A binder for the DUF4176 domain-containing protein of Erysipelotrichaceae faces a mixed chemical problem. The site offers nonpolar and aromatic side chains along a strand and a neighbouring helix, but among them lie charged and polar groups, which give up water at a cost unless they find new partners.

The target sequence is: MKQTPEWLPLGSVVTLKEGSKKLMTVGRIQRGGDDILYDYAGVLWPEGMIRSDRLYLFNHDDIDLLWYVGMQDQEEFGFRRVLEEQYDTLHE

The starting design, a helical minibinder of 94 residues, is: MSLADRLLAAGSKFEDDEVYGGLASHARLAVKYLRDPELFKNPRKKEALTAFLAQLMGLAERFQSQVSESDPFYADFSRLRGSIREIEDELAAN

Computed backbone of the complex, before any changes:
């Protein structure tokens, strides 16, 4: 059993516990205006970035449903190690 | 052995493979939602898992179509597809 959440690749489609609208992941480890780090940044699915300043910030535990997993290849797996290292450093 | 256990075992055969490792990751994610005790009580949960499994099935089918029956992974693809099919049948029946 994994103790840490498995990172979703960019282009994954989810629904959050606090809403019903689908979001697509477009960023990971994103700082909000409140100086808080979030696991993900998303845009509305399927609309995309209708307004350039409209990002939805959320964490793995906020996710209710997973509809689609984005592309996963060796570049994604390699970058996931960077994300894990950065995450550990920022949450020491 | 539960449907979730069979899917996890079938997907684990691809763990750490440079090309097919995404199937293991997909399978682990699917198992998380398959083990949700509210799965059959919430139509949206069933709908989301159905879509997610269709994606996983399509990936497994595509990879298998690109190799010969002599490929070391050929049987592993068949087992993964079979495990996914069993779950798809269960979702359709409930």

All structures and effects on binding here are a prediction model's judgement, and none is measured.

At the start, the binder's third helix lays Ala48, Phe52 and Gln55 along the target's stretch from Leu65 to Val69. Its second helix reaches target Glu6 through Ser25 and Arg28, and the preceding loop meets target Gln74. Each step mutates the parent, meaning the best binder design so far.

The first step is Ala48→Arg, at a third-helix position whose methyl group rests on target Leu65 and Trp67. On this prediction, the mutation would make binding much weaker. No reliable complex emerges, so there are no new contacts to read. A long cation may be hard to accommodate in these particular surroundings, which include the binder's own Arg44 one turn away.

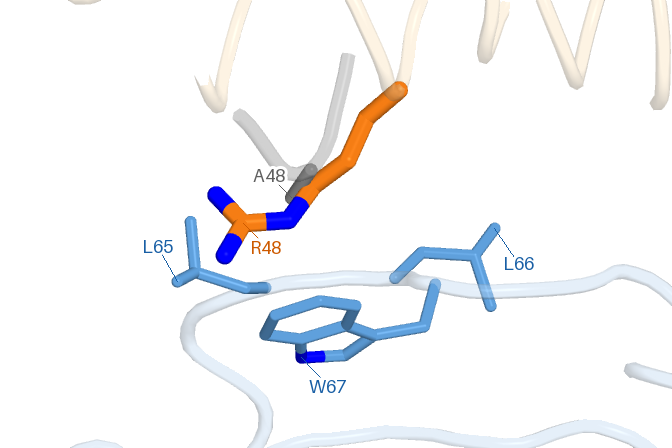
Ala48→Arg is shown with the old side chain in gray, the new one in orange, and target Leu65, Leu66 and Trp67 in blue. Dashes in these pictures mark polar contacts in a single prediction; the text follows the consensus of the predictions, so the two can differ.

Gln55→Met replaces a third-helix residue that lies against target Tyr68 and hydrogen-bonds to the backbone of target Val69. What it does, in the model, is reduce binding sharply, leaving the binder without a credible placement. Methionine has a similar reach but no amide, which suggests that the hydrogen bond matters.

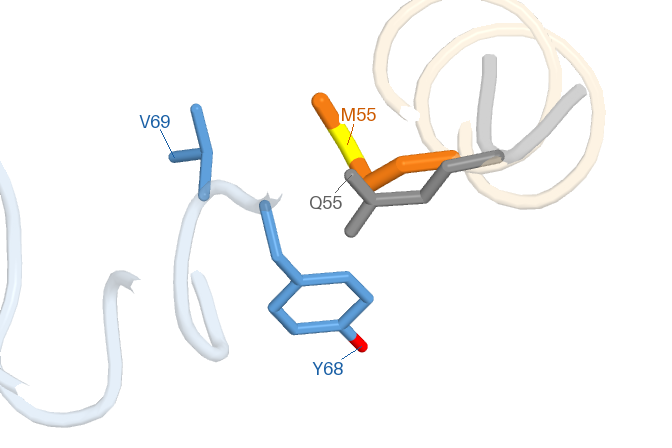
Gln55→Met is shown beside target Tyr68 and Val69.

Ala48→Phe puts an aromatic ring in place of the methyl on target Leu65 and Trp67. Per the model, binding moves far downward from the parent's level. The docking is again uncertain. A hydrophobic neighbourhood does not guarantee room, and the rigid ring probably fits the starting arrangement poorly.

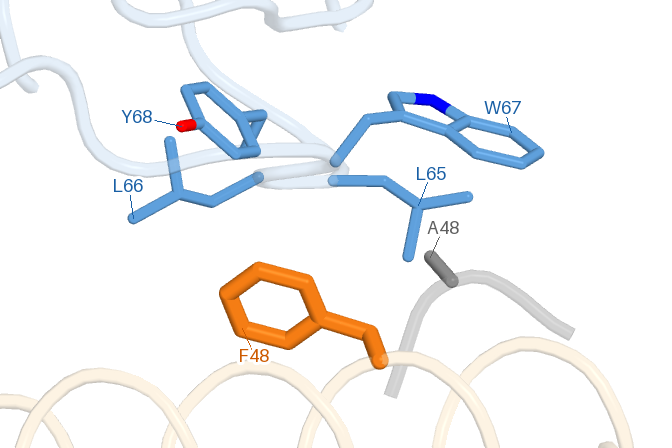
Ala48→Phe is shown with target Leu65, Leu66, Trp67 and Tyr68.

The next step pairs His26→Asp, in the second helix, with Ala51→Asn, in the third. The histidine leans on target Val69, while the alanine only grazes target Trp67. If both mutations are made, binding is likely to be better by the model's account, and this variant becomes the parent. The binder shifts, with Asp26 hydrogen-bonding to target Gln72 and forming a salt bridge with target Arg80. Binder Val19 and Leu23 gain contact with target Gln74 and Phe77 respectively, while some earlier contacts lapse, including binder Leu29 on target Leu66. Asn51 stays peripheral, so the ion pair is a plausible explanation, although neither mutation is tested alone.

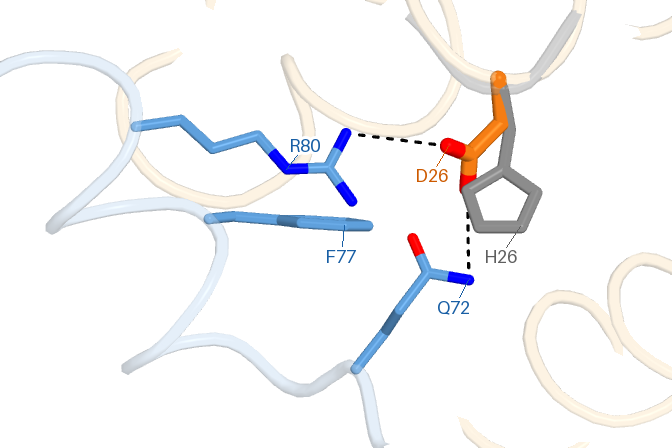
His26→Asp is shown with target Gln72, Phe77 and Arg80, the old binder overlaid on the new pose.

Val19→Gly removes the loop side chain that now rests on target Gln74. With this mutation, the binder's predicted hold tightens, and the glycine is carried forward. Gly19 only brushes target Gln74 and Phe77, but binder Tyr20 settles on that glutamine and the backbone of binder Glu15 bonds to target Arg81. Losing the valine may let the loop rearrange.

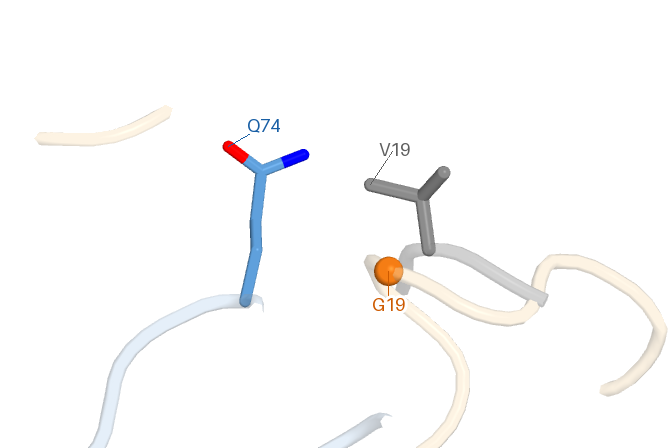
Val19→Gly is shown beside target Gln74.

In the same loop, Glu18→Asn alters a residue lying against target Arg81. Against the parent, the variant loses on predicted affinity. Asn18 merely skims target Gln74, and a hydrogen bond from the backbone of binder Asp16 to target Arg81 disappears. The longer, negative side chain probably helps keep the loop near the arginine.

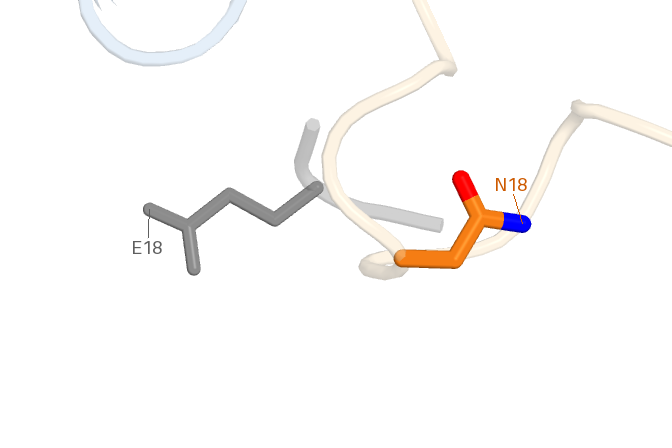
Glu18→Asn is shown with the old binder overlaid on the new pose and no target residue close enough to draw.

Arg28→Lys exchanges one cation for another where the second helix forms a salt bridge with target Glu6. The prediction is that binding would be weaker. Lysine still touches the glutamate, but the bridge is gone. Arginine's greater reach and flat array of hydrogen-bond donors appear to suit this carboxylate better.

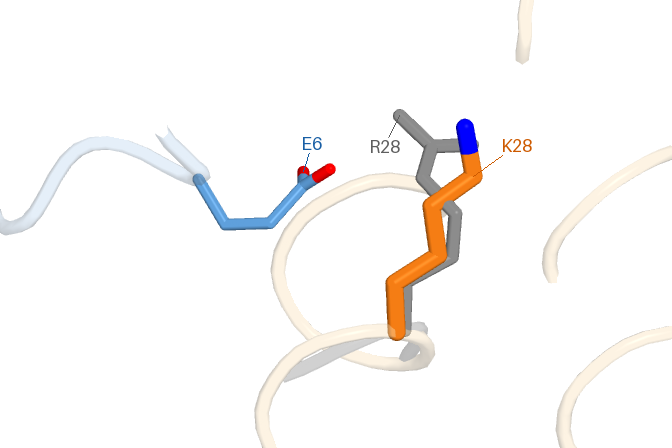
Arg28→Lys is shown beside target Glu6.

Ile84→Tyr falls in the fourth helix, at a position with no lasting target contact. Its computed effect is to boost binding, and it joins the parent. Tyr84 also stays off the target. Elsewhere, binder Lys45 gains a salt bridge to target Asp64, while binder Asp16 and Leu59 lose contacts with target Arg81 and Phe77 respectively. These changes do not clearly explain the gain.

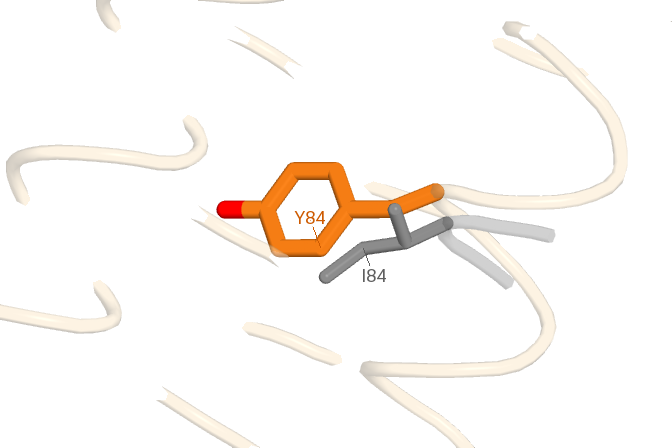
Ile84→Tyr is shown with no target residue near enough to appear.

Leu23→Phe and Ala60→Val come together. The leucine, in the second helix, sits on target Phe77, and the alanine, in the third, has no regular target partner. Modelled binding moves downward. Phe23 keeps the Phe77 contact and the backbone of binder Gly22 bonds to target Arg80, but binder Tyr20 leaves target Gln74. Added bulk at either position could be responsible.

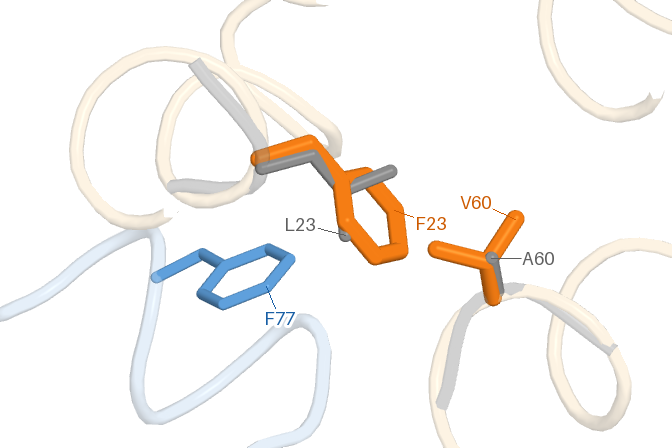
Leu23→Phe and Ala60→Val are shown with target Phe77.

Arg44→Glu reverses the charge of a third-helix residue lying across target Leu65 and Trp67. If it is made, binding is expected to be comparable, and the parent is retained. Glutamate touches the same two residues, and binder Leu59 regains target Phe77. Packing here probably depends on the methylene groups that both side chains share.

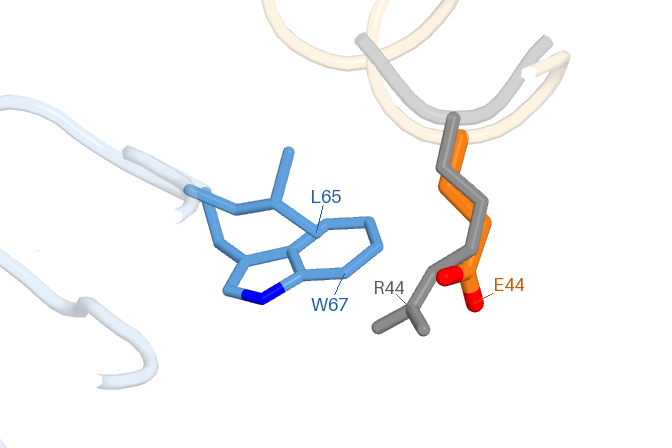
Arg44→Glu is shown beside target Leu65 and Trp67.

Asp17→Thr and Gly19→Asn both alter the loop, where the aspartate's backbone bonds to target Arg81 and the glycine lies lightly by target Gln74 and Phe77. The predicted hold is essentially unchanged, and neither is kept. Thr17 scarcely reaches Arg81, but the backbone of binder Glu18 takes up the bond, and Asn19 replaces binder Tyr20 on Gln74. The loop seems to trade contacts of similar value.

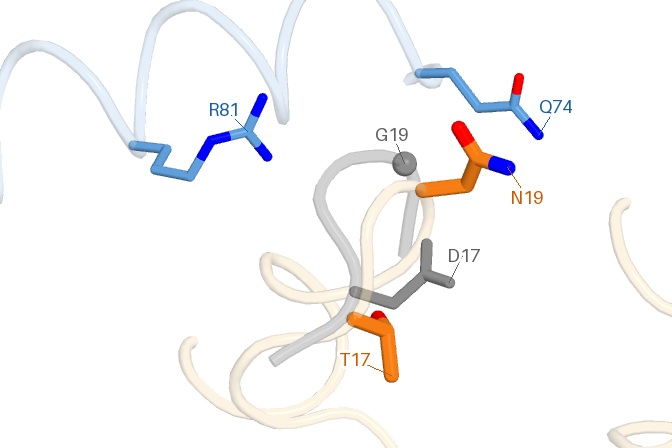
Gly19→Asn and Asp17→Thr are shown with target Gln74 and Arg81.

Leu59→Phe enlarges a third-helix residue that abuts target Gln72. Against the parent, this variant loses heavily on computed affinity. The ring touches target Val69 as well as Gln72, yet salt bridges from binder Lys32 to target Asp61 and from binder Lys45 to target Asp64 break. The ring may act as a wedge, gaining local contact at the expense of distant ion pairs.

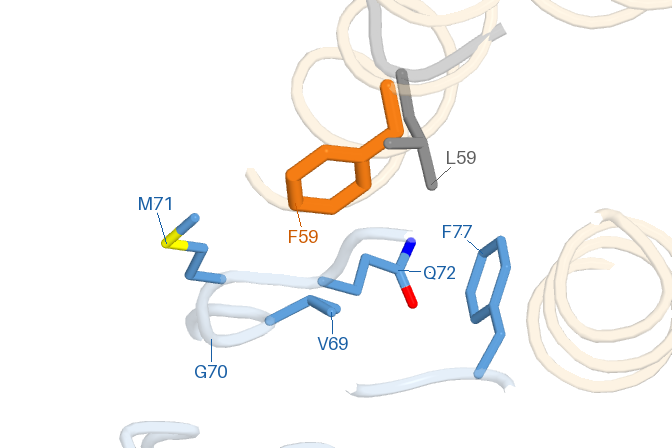
Leu59→Phe is shown among target Val69, Gly70, Met71, Gln72 and Phe77.

Gly19→Thr adds a small polar branch where the loop passes target Gln74 and Phe77 with little contact. On this prediction, binding would be about the same, so glycine stays. Thr19 takes over Gln74 from binder Tyr20, as asparagine does. Because threonine resembles valine in shape, size alone is unlikely to explain the earlier benefit of removing valine.

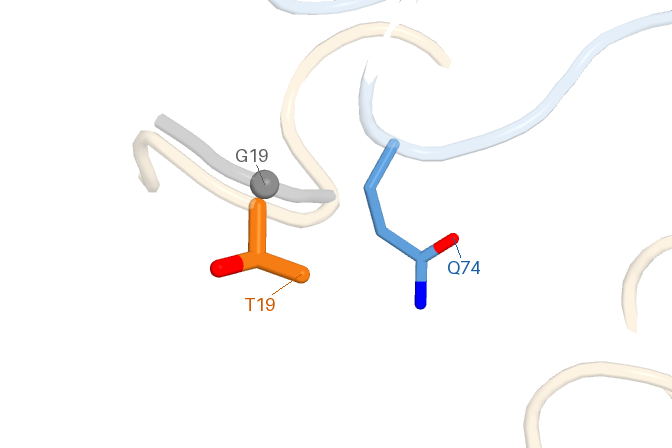
Gly19→Thr is shown beside target Gln74.

Gly22→Tyr and Arg28→Asp change the second helix, where the glycine just meets target Phe77 and Arg80 and the arginine pairs with target Glu6. What they do together is greatly reduce predicted binding. No dependable complex is obtained. Tyrosine may crowd a close approach and aspartate may repel Glu6, but the two effects cannot be separated.

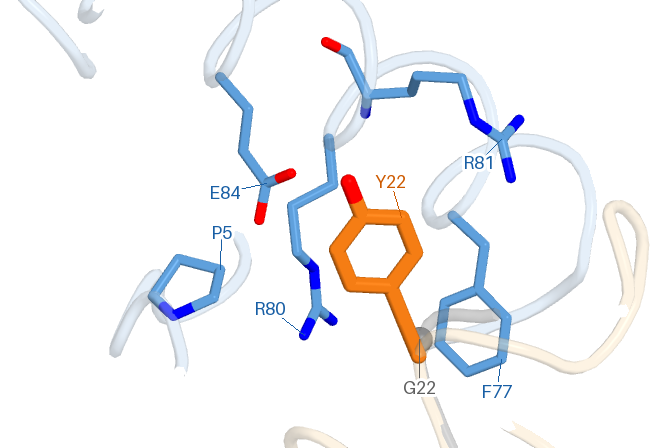
Gly22→Tyr is shown with target Pro5, Phe77, Arg80, Arg81 and Glu84.

Gly19→Arg and Asp26→Arg replace the loop glycine near target Gln74 and Phe77 and the aspartate that engages target Gln72 and Arg80. Per the model, binding moves steeply downward. Arg19 makes little contact, while Arg26 hydrogen-bonds to target Gln72 and the backbone of target Val69 and Gly70. Some packing is gained along the target's strand, but the Arg80 bridge goes, as do binder Leu23 on target Phe77 and binder Lys32 on target Asp61. Added positive charge near the target's arginines is a likely liability, though the blame cannot be divided.

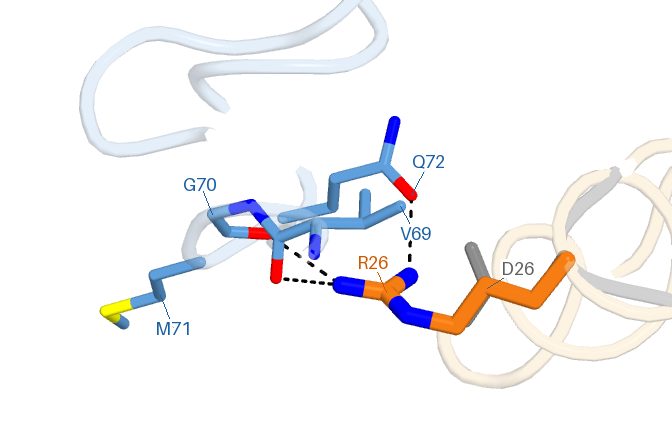
Asp26→Arg is shown with target Val69, Gly70, Met71 and Gln72, the old binder overlaid on the new pose.

Gly21→Ile is combined with Lys45→Tyr. The second-helix glycine hardly meets target Phe77 and Arg81, while the third-helix lysine bridges to target Asp64 and rests on target Leu65. With both made, binding is expected to be poorer. Ile21 presses against Phe77 and Arg81, and Tyr45 hydrogen-bonds to Asp64, but binder Tyr20 and Lys32 lose their partners, target Gln74 and Asp61. The new contacts apparently fail to repay those displaced.

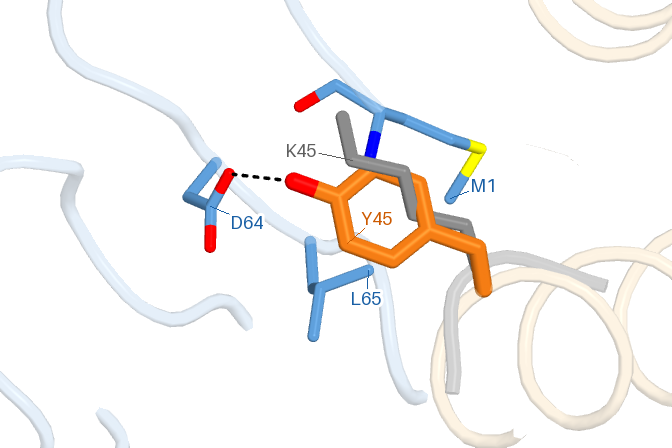
Lys45→Tyr is shown with target Met1, Asp64 and Leu65.

Arg44→Glu and Ala48→Arg are now made together. In this parent, Arg44 lies on target Leu65 and Trp67, and Ala48 only grazes target Leu65 and Leu66. The modelled hold tightens, and both are carried forward. Glu44 preserves its predecessor's contacts and Arg48 spreads over Leu65, Leu66 and Trp67, although binder Lys45 lets go of target Asp64 and Leu65. Since Arg44→Glu alone is neutral in the same parent, the gain appears to need Arg48. The contrast with the first step may reflect room opened by the shifted binder, relief of charge repulsion by Glu44 one turn away, or both.

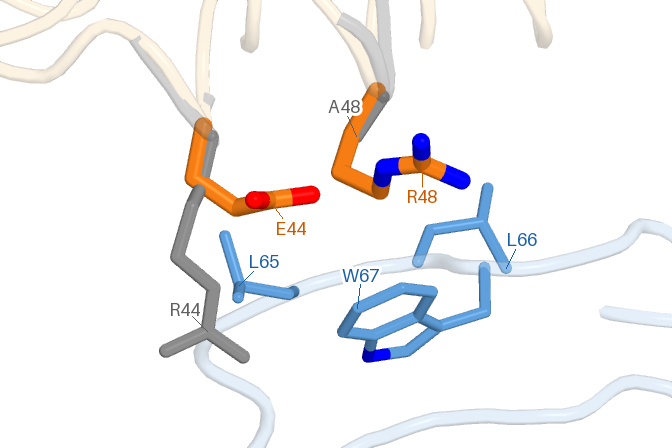
Ala48→Arg and Arg44→Glu are shown with target Leu65, Leu66 and Trp67.

Leu29→Met changes a second-helix residue seated against target His60. Compared with the parent, the variant loses on predicted affinity. Methionine turns instead to target Glu6 and Leu8, which suggests that the branched, less flexible leucine better fits the spot beside the histidine.

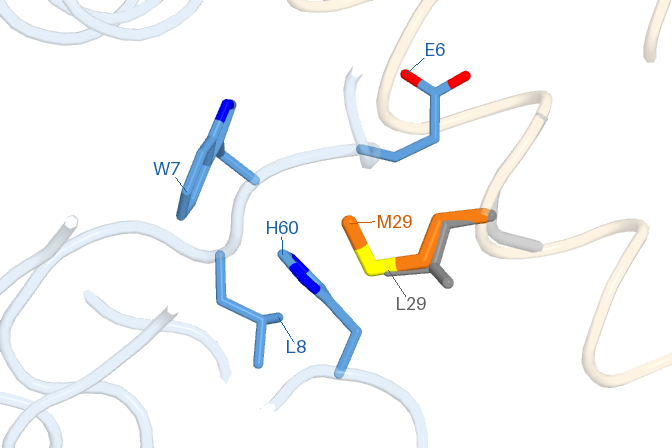
Leu29→Met is shown with target Glu6, Trp7, Leu8 and His60.

The best design overall carries Val19→Gly, His26→Asp, Arg44→Glu, Ala48→Arg, Ala51→Asn and Ile84→Tyr. It is predicted to bind far better than the starting design, with a confidently modelled interface.

Its sequence is: MSLADRLLAAGSKFEDDEGYGGLASDARLAVKYLRDPELFKNPEKKERLTNFLAQLMGLAERFQSQVSESDPFYADFSRLRGSYREIEDELAAN

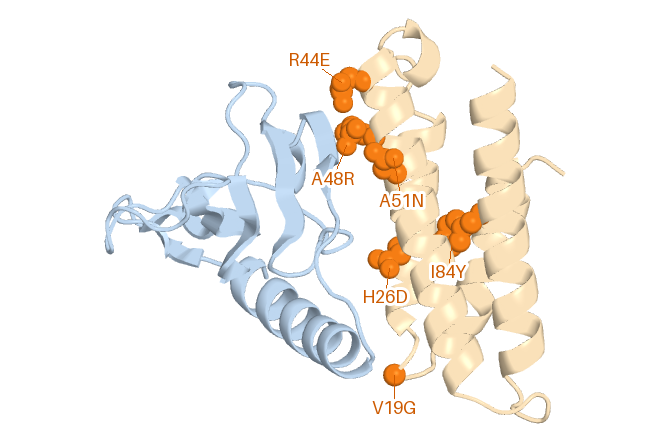
The whole final complex is shown with the target in pale blue, the binder in pale orange, and side chains that differ from the start as orange spheres.

The predictions favor a binder that covers the target's stretch from Leu65 to Val69, here with Tyr33, Phe52 and the long side chains of Glu44 and Arg48, and that offers the amide of Gln55 to the backbone of target Val69. Around target Phe77 they favor leucines at binder positions 23 and 59, accompanied by Phe63, and against target His60 they favor binder Leu29. Matched charges border this packing: binder Asp26 for target Arg80, binder Arg28 for target Glu6, and binder Lys32 for target Asp61. In the binder's loop, the preference is for Glu18 beside target Arg81 and for glycine or a small polar residue at position 19.

The predictions disfavor an aromatic ring at binder position 59, loss of the amide at 55, and even lysine at 28. Bulk at 21, 22 or 23 and reversed charges at 26 or 28 are also suspect, although that evidence comes only from paired mutations. Position 48 depends on its setting: large side chains fare badly in the starting design, and arginine is favored only in the repositioned binder with glutamate at 44.